Fitting a nanobody to a PIN domain protein

How can a binder cover oily side chains without stranding the charged groups around them? This site on a PIN domain-containing protein from Burkholderiaceae poses that problem, mixing leucines and phenylalanines with acidic and basic residues across helices and loops.

Target sequence: MVVFDAGVLISLLTPRKTELHKRERLDFLVRTLRQARTKILIPTPALSELLVHAPDLADEFSRSSGFEVVPFDQRAAIECSLSIRTALSTGNKKGKQNAAWSKVKFDHQIVAIARSRLATCIYSDDTGLRNFARSIGLHAISTDELPEDPSRAQGQLDLDEQRS

Starting nanobody (VHH): ELQLVESGGGLVQAGGSLTVSCAASGDISRFNYMGWSRQAPGKERELVAEIYYYGTTRYADTVKGRFTISRDNAKNTLYLQMNSLKPEDTAMYYCAARSILLDDDEGIHWGQGTQVTVSG

Co-folded model of the target and the binder:
């Protein structure tokens, strides 16, 4: 099982024009994961952020066989509390700014869900989230680290493939 | 199951305009991108334009500035407005859509096509 954060979901599903290269790499990743029968987990905190940008997607994930929406449940909340306590005992003693804590808490929720479901990897373009995930032994990969689809390199349109 | 049906093709003189439409039998809000491809006699199919769910568009260089893709999710319809048509634009035009969650094998749904013929 792997986890997609909100930024990766937005780049995959509702890309801006400047994100079309990210979308093509993510599309190739999703096809690869499907062939490997690897489920893509969507944490409910990441889903809520996606739906701010793309509200009409609210019903799309409930029937997917390749994507699974995963709640921030009690098990994840316990995992999250432990990781936040550790960050407070080591990070706040070094004078980190309070404005970062709302984002840090959000990142801890995403990672706690990933751990509670035994996910092997988190895909994210957020450097802070990747650094935190790596610090607790989770693989974390950015879209820049993903291979391009050889058949779609050099800016081919997504609907360019003409044969099954 | 989604079905895509193109319409609005026909014969038009060079420099003219034409709009082709693609009607979907299902809710197109379930597709993260849709587009138009075309195939001229004796040539390979080429992508013309695509549009993502929230409005990002991309065009082939050969049609940039002349063609406009749009979608109306309330009407479950995709459009291609073609202006300043050239004889080289003569082709069968195909509507396509890809599943938003990539749940289908390959994920691409194709219509039957509509013929556009540019004379003169």
């Amino acid at each position: 099982m792997v986890v997609f954060d909100a930024g990766v979901l937005i780049s995959l599903l509702t890309p801006r024009k400047t994100e079309l290269h990210k979308r093509e790499r993510l599309d190739f990743l999703v096809r690869t994961l499907r062939q490997a029968r690897t489920k893509i987990l969507i944490p409910t905190p990441a889903l809520s952020e996606l739906l701010v940008h793309a509200p009409d997607l609210a019903d799309e994930f409930s029937r997917s066989s390749g994507f699974e929406v995963v709640p921030f449940d009690q098990r994840a909340a316990i995992e999250c509390s432990l990781s936040i306590r550790t960050a407070l005992s080591t990070g706040n003693k070094k004078g980190k700014q309070n404005a970062a804590w709302s984002k840090v808490k959000f990142d801890h929720q995403i990672v706690a869900i990933a751990r509670s479901r035994l996910a092997t990897c988190i895909y994210s373009d957020d450097t802070g989230l990747r650094n935190f995930a790596r610090s607790i032994g989770l693989h974390a990969i950015s879209t820049d680290e993903l291979p391009e689809d050889p058949s779609r390199a050099q800016g081919q349109l997504d609907l360019d493939e003409q044969r099954s | 199951e989604l079905q895509l049906v193109e319409s609005g093709g026909g014969l038009v003189q060079a420099g003219g305009s034409l709009t082709v439409s693609c009607a979907a039998s299902g809710d197109i809000s379930r597709f993260n991108y849709m587009g138009w491809s075309r195939q001229a006699p004796g040539k390979e199919r080429e992508l013309v334009a695509e549009i993502y769910y929230y409005g990002t568009t991309r065009y082939a260089d050969t049609v940039k500035g002349r063609f406009t893709i749009s979608r109306d999710n309330a009407k479950n319809t995709l459009y291609l407005q073609m202006n300043s048509l050239k004889p080289e634009d003569t082709a069968m035009y195909y509507c396509a859509a890809r599943s938003i969650l990539l749940d289908d094998d390959e994920g691409i749904h194709w219509g039957q096509g509509t013929q556009v013929t540019v004379s003169g």

All structures and outcomes here are computed: a prediction of the interface, rather than an experiment, settles each comparison. Numbering is sequential along each chain and follows no antibody scheme. Every substitution is in the binder, whose variable loops are CDR1, CDR2 and CDR3. Each trial is made from and compared with the working design, the best so far. The starting design cannot be placed reliably on the target.

Trial 1. Problem: What do Arg58→Ala in CDR2 and Asp103→Ser in CDR3 do? Solution: Predicted binding is about the same, and the starting design stays. Both substitutions remove a charge, but neither design has a dependable placement from which to read contacts.

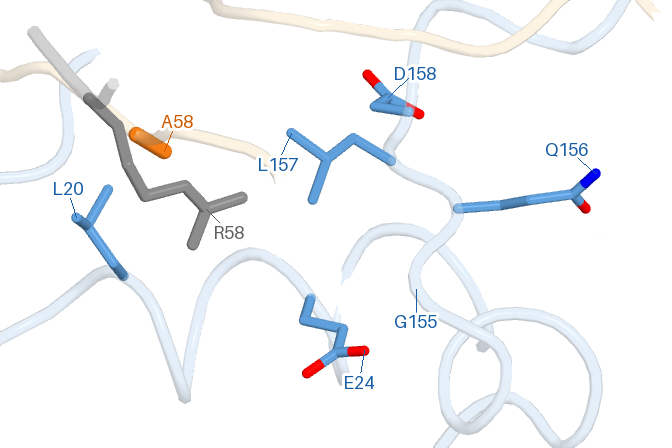
Arg58→Ala is shown with the old side chain gray, the new one orange, and target residues, including Leu20, Glu24 and Leu157, blue. Only one of the repeated predictions is pictured each time, with dashes for its possible hydrogen bonds; the text follows the consensus of the predictions, so the two can differ.

Trial 2. Problem: How does the design fare with Arg30→Leu in CDR1 and Asp103→Lys in CDR3? Solution: It is predicted to bind worse, so neither is kept. One charge is removed and another reversed, but the binder's position remains uncertain, and contacts cannot explain the decline.

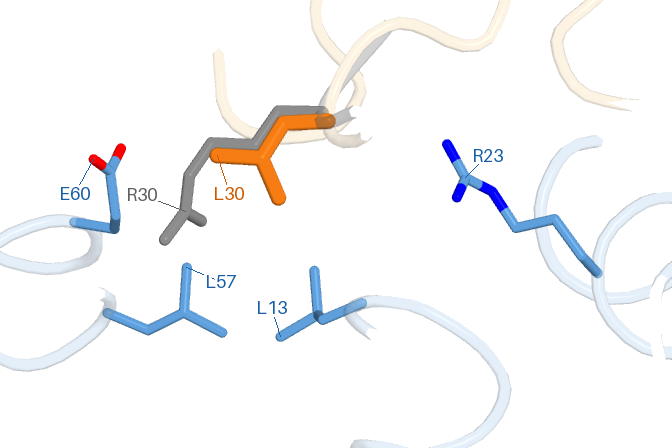
Arg30→Leu appears with target Leu13, Arg23, Leu57 and Glu60, the old binder laid onto the new pose.

Trial 3. Problem: What follows from Leu101→Phe and Ile108→Leu, both in CDR3? Solution: The modelled interaction gets stronger, and both enter the working design. The binder now has a definite pose. Phe101 nestles against target Leu13, Leu57, Glu60, Phe61 and Phe67, while its backbone hydrogen-bonds to target Ser64. An aromatic ring plausibly suits this largely hydrophobic patch. Leu108 makes no lasting contact, so Phe101 is the likelier contributor, although the pair is not separated.

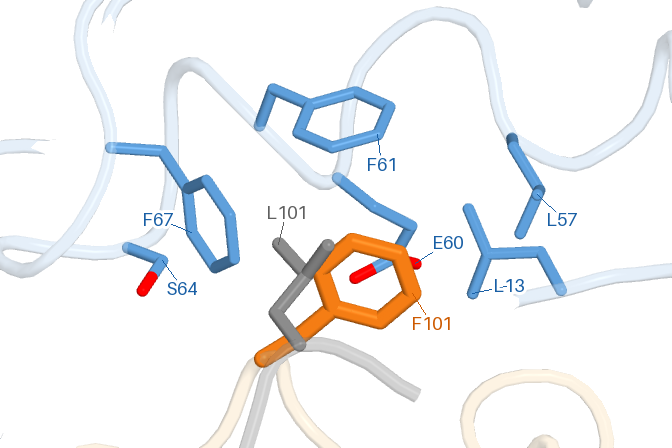
Leu101→Phe is drawn among target Leu13, Leu57, Glu60, Phe61, Ser64 and Phe67.

Trial 4. Problem: What is the effect of Arg98→Asn and Asp103→Ser in CDR3? Solution: Predicted binding is weaker, and both are dropped. Arg98 forms a salt bridge with target Asp27, though it lies near the like charge of target Arg31; Asn98 offers Asp27 only a hydrogen bond. Asp103 pairs with target Arg34 and hydrogen-bonds to target Ser65, whereas Ser103 merely grazes them. The pose shifts, and the lost charge pairing is a likely cost.

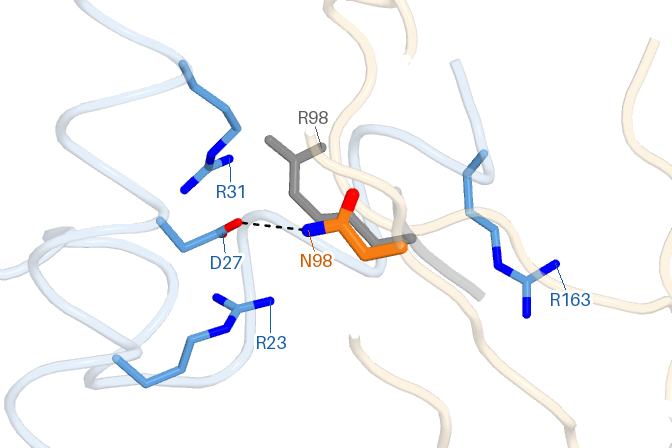
Arg98→Asn is shown with target Arg23, Asp27 and Arg31.

Trial 5. Problem: How do Tyr54→Arg in CDR2 and Leu108→Gly in CDR3 affect the prediction? Solution: The modelled interaction is essentially unchanged, so the working design stands. Tyr54 rests against target Thr14, His53 and Ala54. Arg54 keeps the Thr14 contact and hydrogen-bonds to the His53 backbone, perhaps an even trade. Neither residue at binder position 108 steadily engages the target.

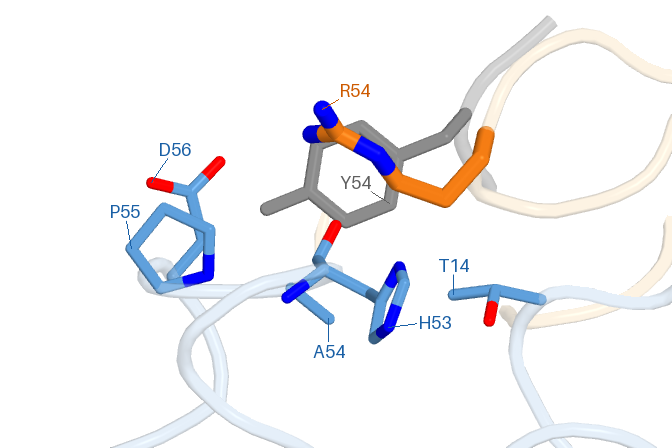
Tyr54→Arg appears beside target Thr14, His53 and Ala54.

Trial 6. Problem: What happens with Tyr54→Asn alone in CDR2? Solution: The design is predicted to bind far more tightly, and Asn54 is carried forward. Where tyrosine leans on target Thr14, His53 and Ala54, asparagine lies against target Thr14 and Pro15 and hydrogen-bonds to their backbone. Binder Tyr53 also gains contact with target Ala54. The short amide seems to match this loop's backbone in a way that the larger tyrosine and arginine do not.

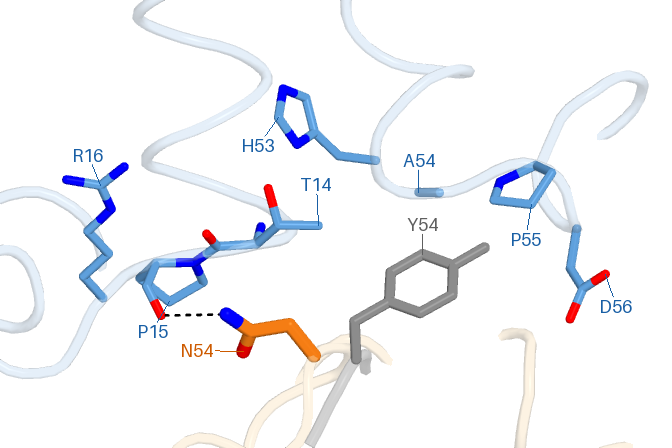
Tyr54→Asn is drawn with target Thr14, Pro15, His53 and Ala54.

Trial 7. Problem: What does Arg58→Asn in CDR2 do? Solution: The variant is predicted to bind more weakly, so Arg58 stays. Both side chains touch target Leu20, but only arginine forms a salt bridge with target Glu24, which apparently outweighs its closeness to target Arg152. Elsewhere, binder Glu50 loses its salt bridge to Arg152, and binder Asn54 and Thr56 lose packing against target Pro15 and Leu20, respectively.

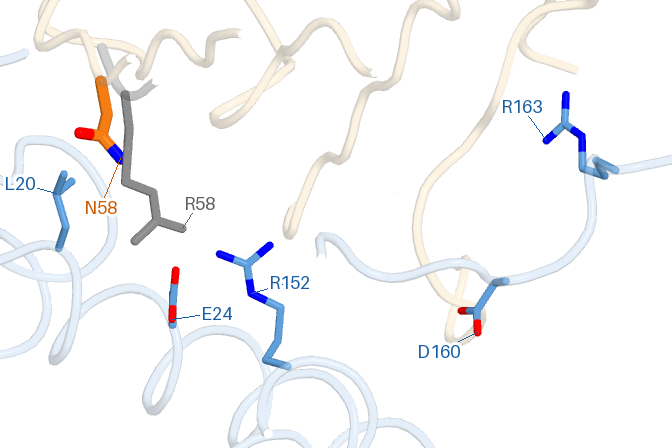
Arg58→Asn is shown with target Leu20, Glu24 and Arg152.

Trial 8. Problem: What comes of Leu102→Glu and Gly107→Asp in CDR3? Solution: Predicted binding is much weaker, and neither is retained. The backbone of Leu102 hydrogen-bonds to target Arg34, which Glu102 only brushes. Gly107 lightly touches target Arg31, while Asp107 finds no steady partner. The binder adopts a different pose, and neither acid forms a salt bridge with those arginines. Which substitution does the harm is unresolved.

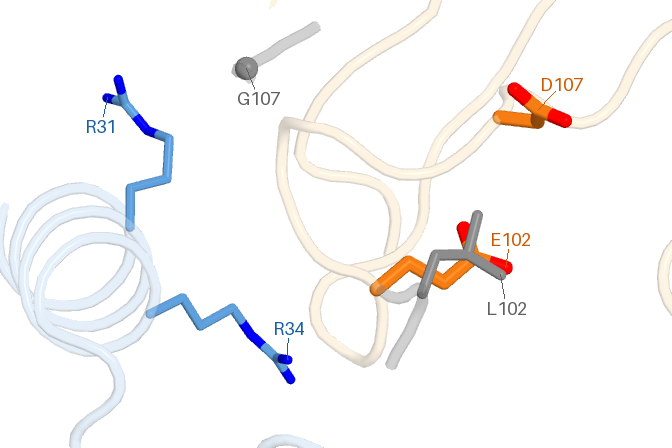
Leu102→Glu and Gly107→Asp appear with target Arg31 and Arg34.

Trial 9. Problem: How does the design respond to Phe101→His and Gly107→Thr in CDR3? Solution: It is predicted to bind far worse, and both are discarded. Phe101's hydrophobic contacts and Gly107's glancing touch on target Arg31 give way to a model with no reliable placement. Polar histidine may suit the oily patch poorly, though replacing a flexible glycine could also disturb the loop.

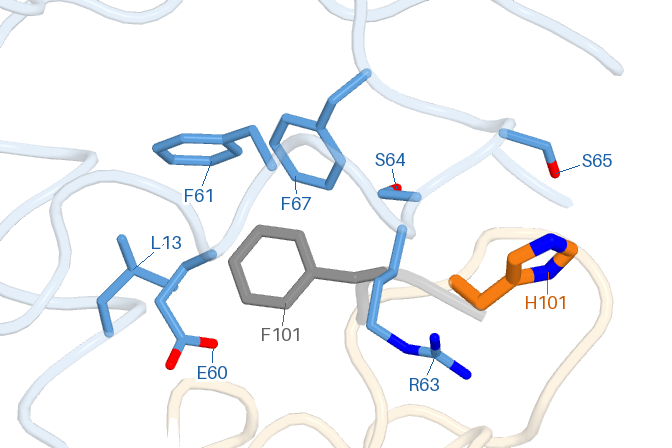
Phe101→His is drawn with target Leu13, Glu60, Phe61 and Phe67.

Trial 10. Problem: What results from Ser29→Phe in CDR1 and Thr56→Val in CDR2? Solution: Predicted binding is stronger, and the working design takes both. Ser29 has no steady partner, whereas Phe29 lies against target Asp56 and Glu60. Val56 gives up threonine's hydrogen bond to the target Pro15 backbone but still touches target Lys17 and Leu20. Binder Phe101 adds packing against target Ser64, while binder Tyr52 and Asn54 lose theirs against Pro15. The added packing may outweigh these losses, but neither substitution is isolated.

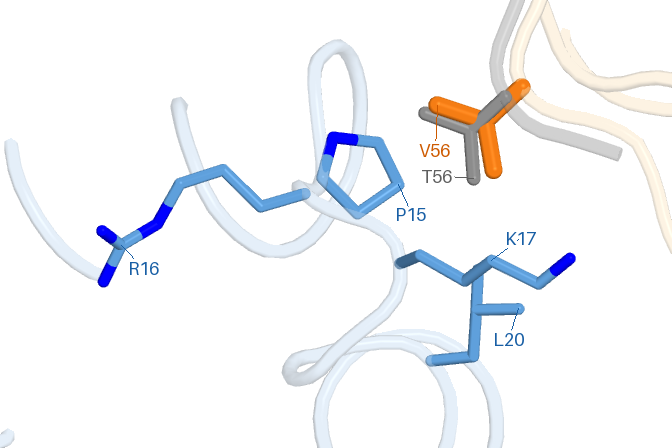
Thr56→Val is shown beside target Pro15, Arg16, Lys17 and Leu20.

Trial 11. Problem: What do Phe101→Leu and Leu102→Gly in CDR3 do? Solution: The modelled interaction gets much weaker, so the working design is unchanged. Leu101 still reaches target Glu60, Phe61 and Phe67, but no longer Leu13 or Leu57. Gly102 makes a backbone hydrogen bond to target Arg34, which Leu102 now only skims. However, the pose shifts, binder Asp103 loses its salt bridge to Arg34, and binder Arg98 approaches the like charge of target Arg23. Poorer filling of the patch and a looser loop may both contribute.

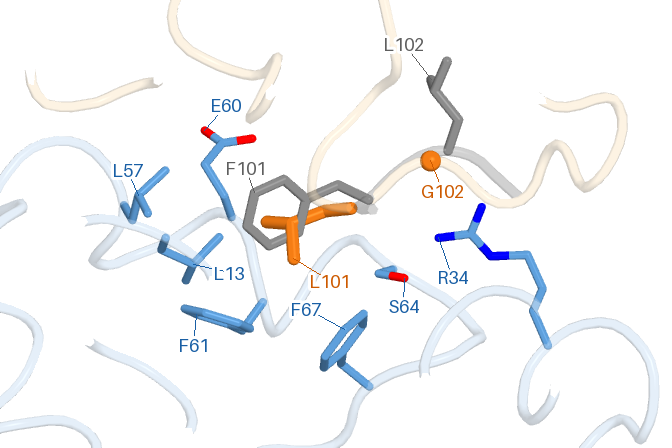
Phe101→Leu and Leu102→Gly appear with target Leu13, Arg34, Leu57, Phe61 and Phe67.

Trial 12. Problem: What is the effect of Asn32→Phe in CDR1? Solution: This variant is predicted to bind far more weakly, and Asn32 remains. Asparagine touches target Leu13, and phenylalanine reaches target Arg23 as well. Binder Tyr52 regains target Pro15, while binder Phe29 loses target Glu60. These modest changes do not explain so large a decline, though the ring may be too bulky here.

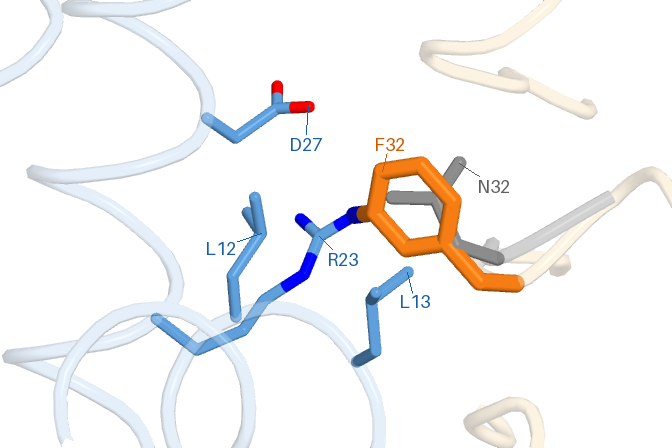
Asn32→Phe is drawn with target Leu12, Leu13, Arg23 and Asp27.

Trial 13. Problem: What happens with Asn54→Tyr in CDR2 and Phe101→Leu in CDR3? Solution: Predicted binding is far weaker, and neither is kept. Tyr54 hydrogen-bonds to the target backbone at Asp56 instead of Thr14 and Pro15. Leu101 loses packing against target Leu57 and Ser64 but adds a backbone hydrogen bond to target Arg34. The shifted pose brings some new packing, yet breaks binder Asp103's salt bridge and parts binder Asn32 and Tyr53 from the target. The result agrees with trials 3 and 6, without showing each substitution's share.

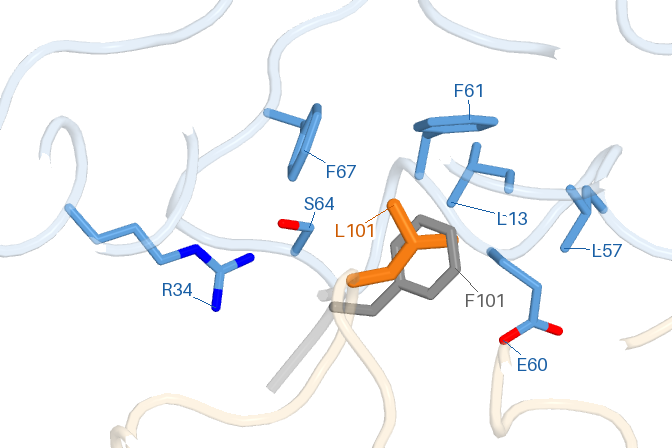
Phe101→Leu is shown among target Leu13, Arg34, Leu57, Phe61 and Phe67.

Trial 14. Problem: How does the design fare with Tyr52→Thr in CDR2 and Glu106→Arg in CDR3? Solution: It is predicted to bind better, and both are carried forward. Tyr52 contacts target Leu20 and Arg23, whereas Thr52 sits against target Pro15. Glu106 grazes target Arg31, and Arg106 has no lasting contact. Binder Asn32 gains a hydrogen bond to target Asp27, binder Val56 reaches target Arg16, and the binder's Thr57 backbone hydrogen-bonds to target Lys17, although binder Arg30 loses its salt bridge to target Glu60. The smaller threonine may let CDR2 settle closer, but the charge reversal could also matter.

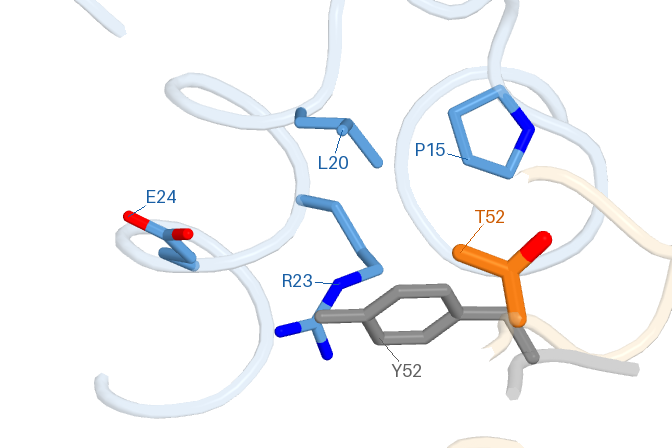
Tyr52→Thr appears with target Pro15, Leu20, Arg23 and Glu24.

Trial 15. Problem: What follows from Glu50→Ala and Thr57→Arg in CDR2? Solution: The modelled interaction gets far weaker, and both are dropped. Glu50 forms a salt bridge with target Arg152 despite lying near target Glu24, and Thr57 bonds through its backbone to target Lys17. The variant cannot be placed with confidence. The missing charge pair or repulsion between the new arginine and Lys17 could be responsible.

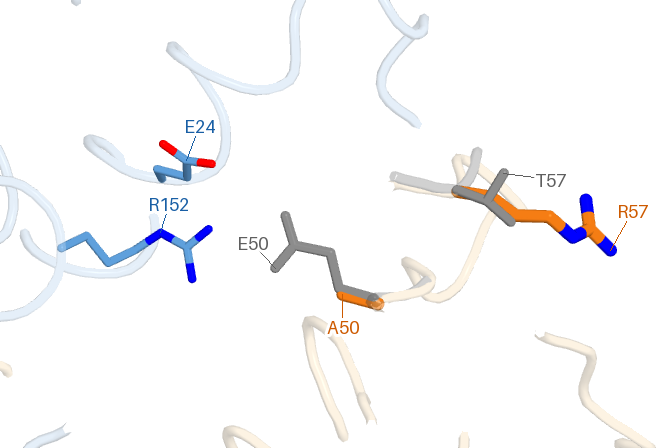
Glu50→Ala and Thr57→Arg are drawn with target Glu24 and Arg152, the variant laid onto the earlier design's pose.

Trial 16. Problem: What comes of Arg98→His and Ile100→Asp in CDR3? Solution: The variant is predicted to bind much worse, and the working design stands. Arg98 pairs with target Asp27, while Ile100 tucks against target Leu12, Leu13, Val30 and Phe67. With the substitutions, no dependable pose remains. Burying a carboxylate among oily residues is probably costly, and histidine, mostly neutral, is a poor stand-in for arginine, but their effects are not separated.

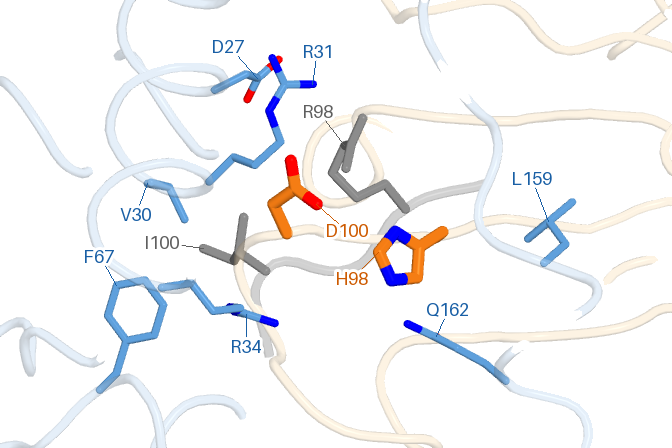
Ile100→Asp and Arg98→His are shown with target Asp27, Val30, Arg31, Arg34 and Phe67.

The best design overall comes from trial 14 and is predicted to bind far better than the start, with a confidently modelled interface. It carries Ser29→Phe, Tyr52→Thr, Tyr54→Asn, Thr56→Val, Leu101→Phe, Glu106→Arg and Ile108→Leu.

Final sequence: ELQLVESGGGLVQAGGSLTVSCAASGDIFRFNYMGWSRQAPGKERELVAEITYNGVTRYADTVKGRFTISRDNAKNTLYLQMNSLKPEDTAMYYCAARSIFLDDDRGLHWGQGTQVTVSG

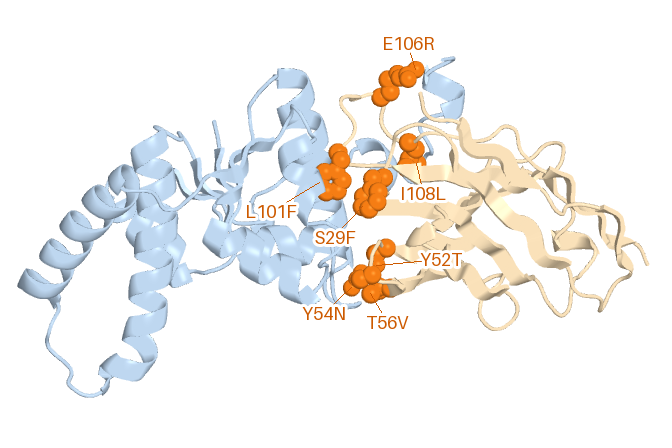
The whole final complex shows the target in pale blue and the binder in pale orange, with side chains that differ from the start as orange spheres.

The predictions favor a hydrophobic center in CDR3, with binder Ile100 and an aromatic Phe101 covering the patch around target Leu13, Phe61 and Phe67. In CDR2 they favor a short amide at position 54 that bonds to the target backbone at Thr14 and Pro15, the clearest gain from a lone substitution. Compact residues at binder positions 52 and 56 and a ring at 29 also appear suitable, though that evidence comes from paired substitutions.

Around this center, the predictions favor matched charges: binder Arg58 with target Glu24 and, less cleanly tested, binder Glu50, Arg98 and Asp103 with target Arg152, Asp27 and Arg34, respectively. They argue against bulky rings at binder positions 32 and 54. On paired evidence, they also argue against removing those salt bridges, using leucine or histidine at 101, or adding acids at 100, 102 and 107.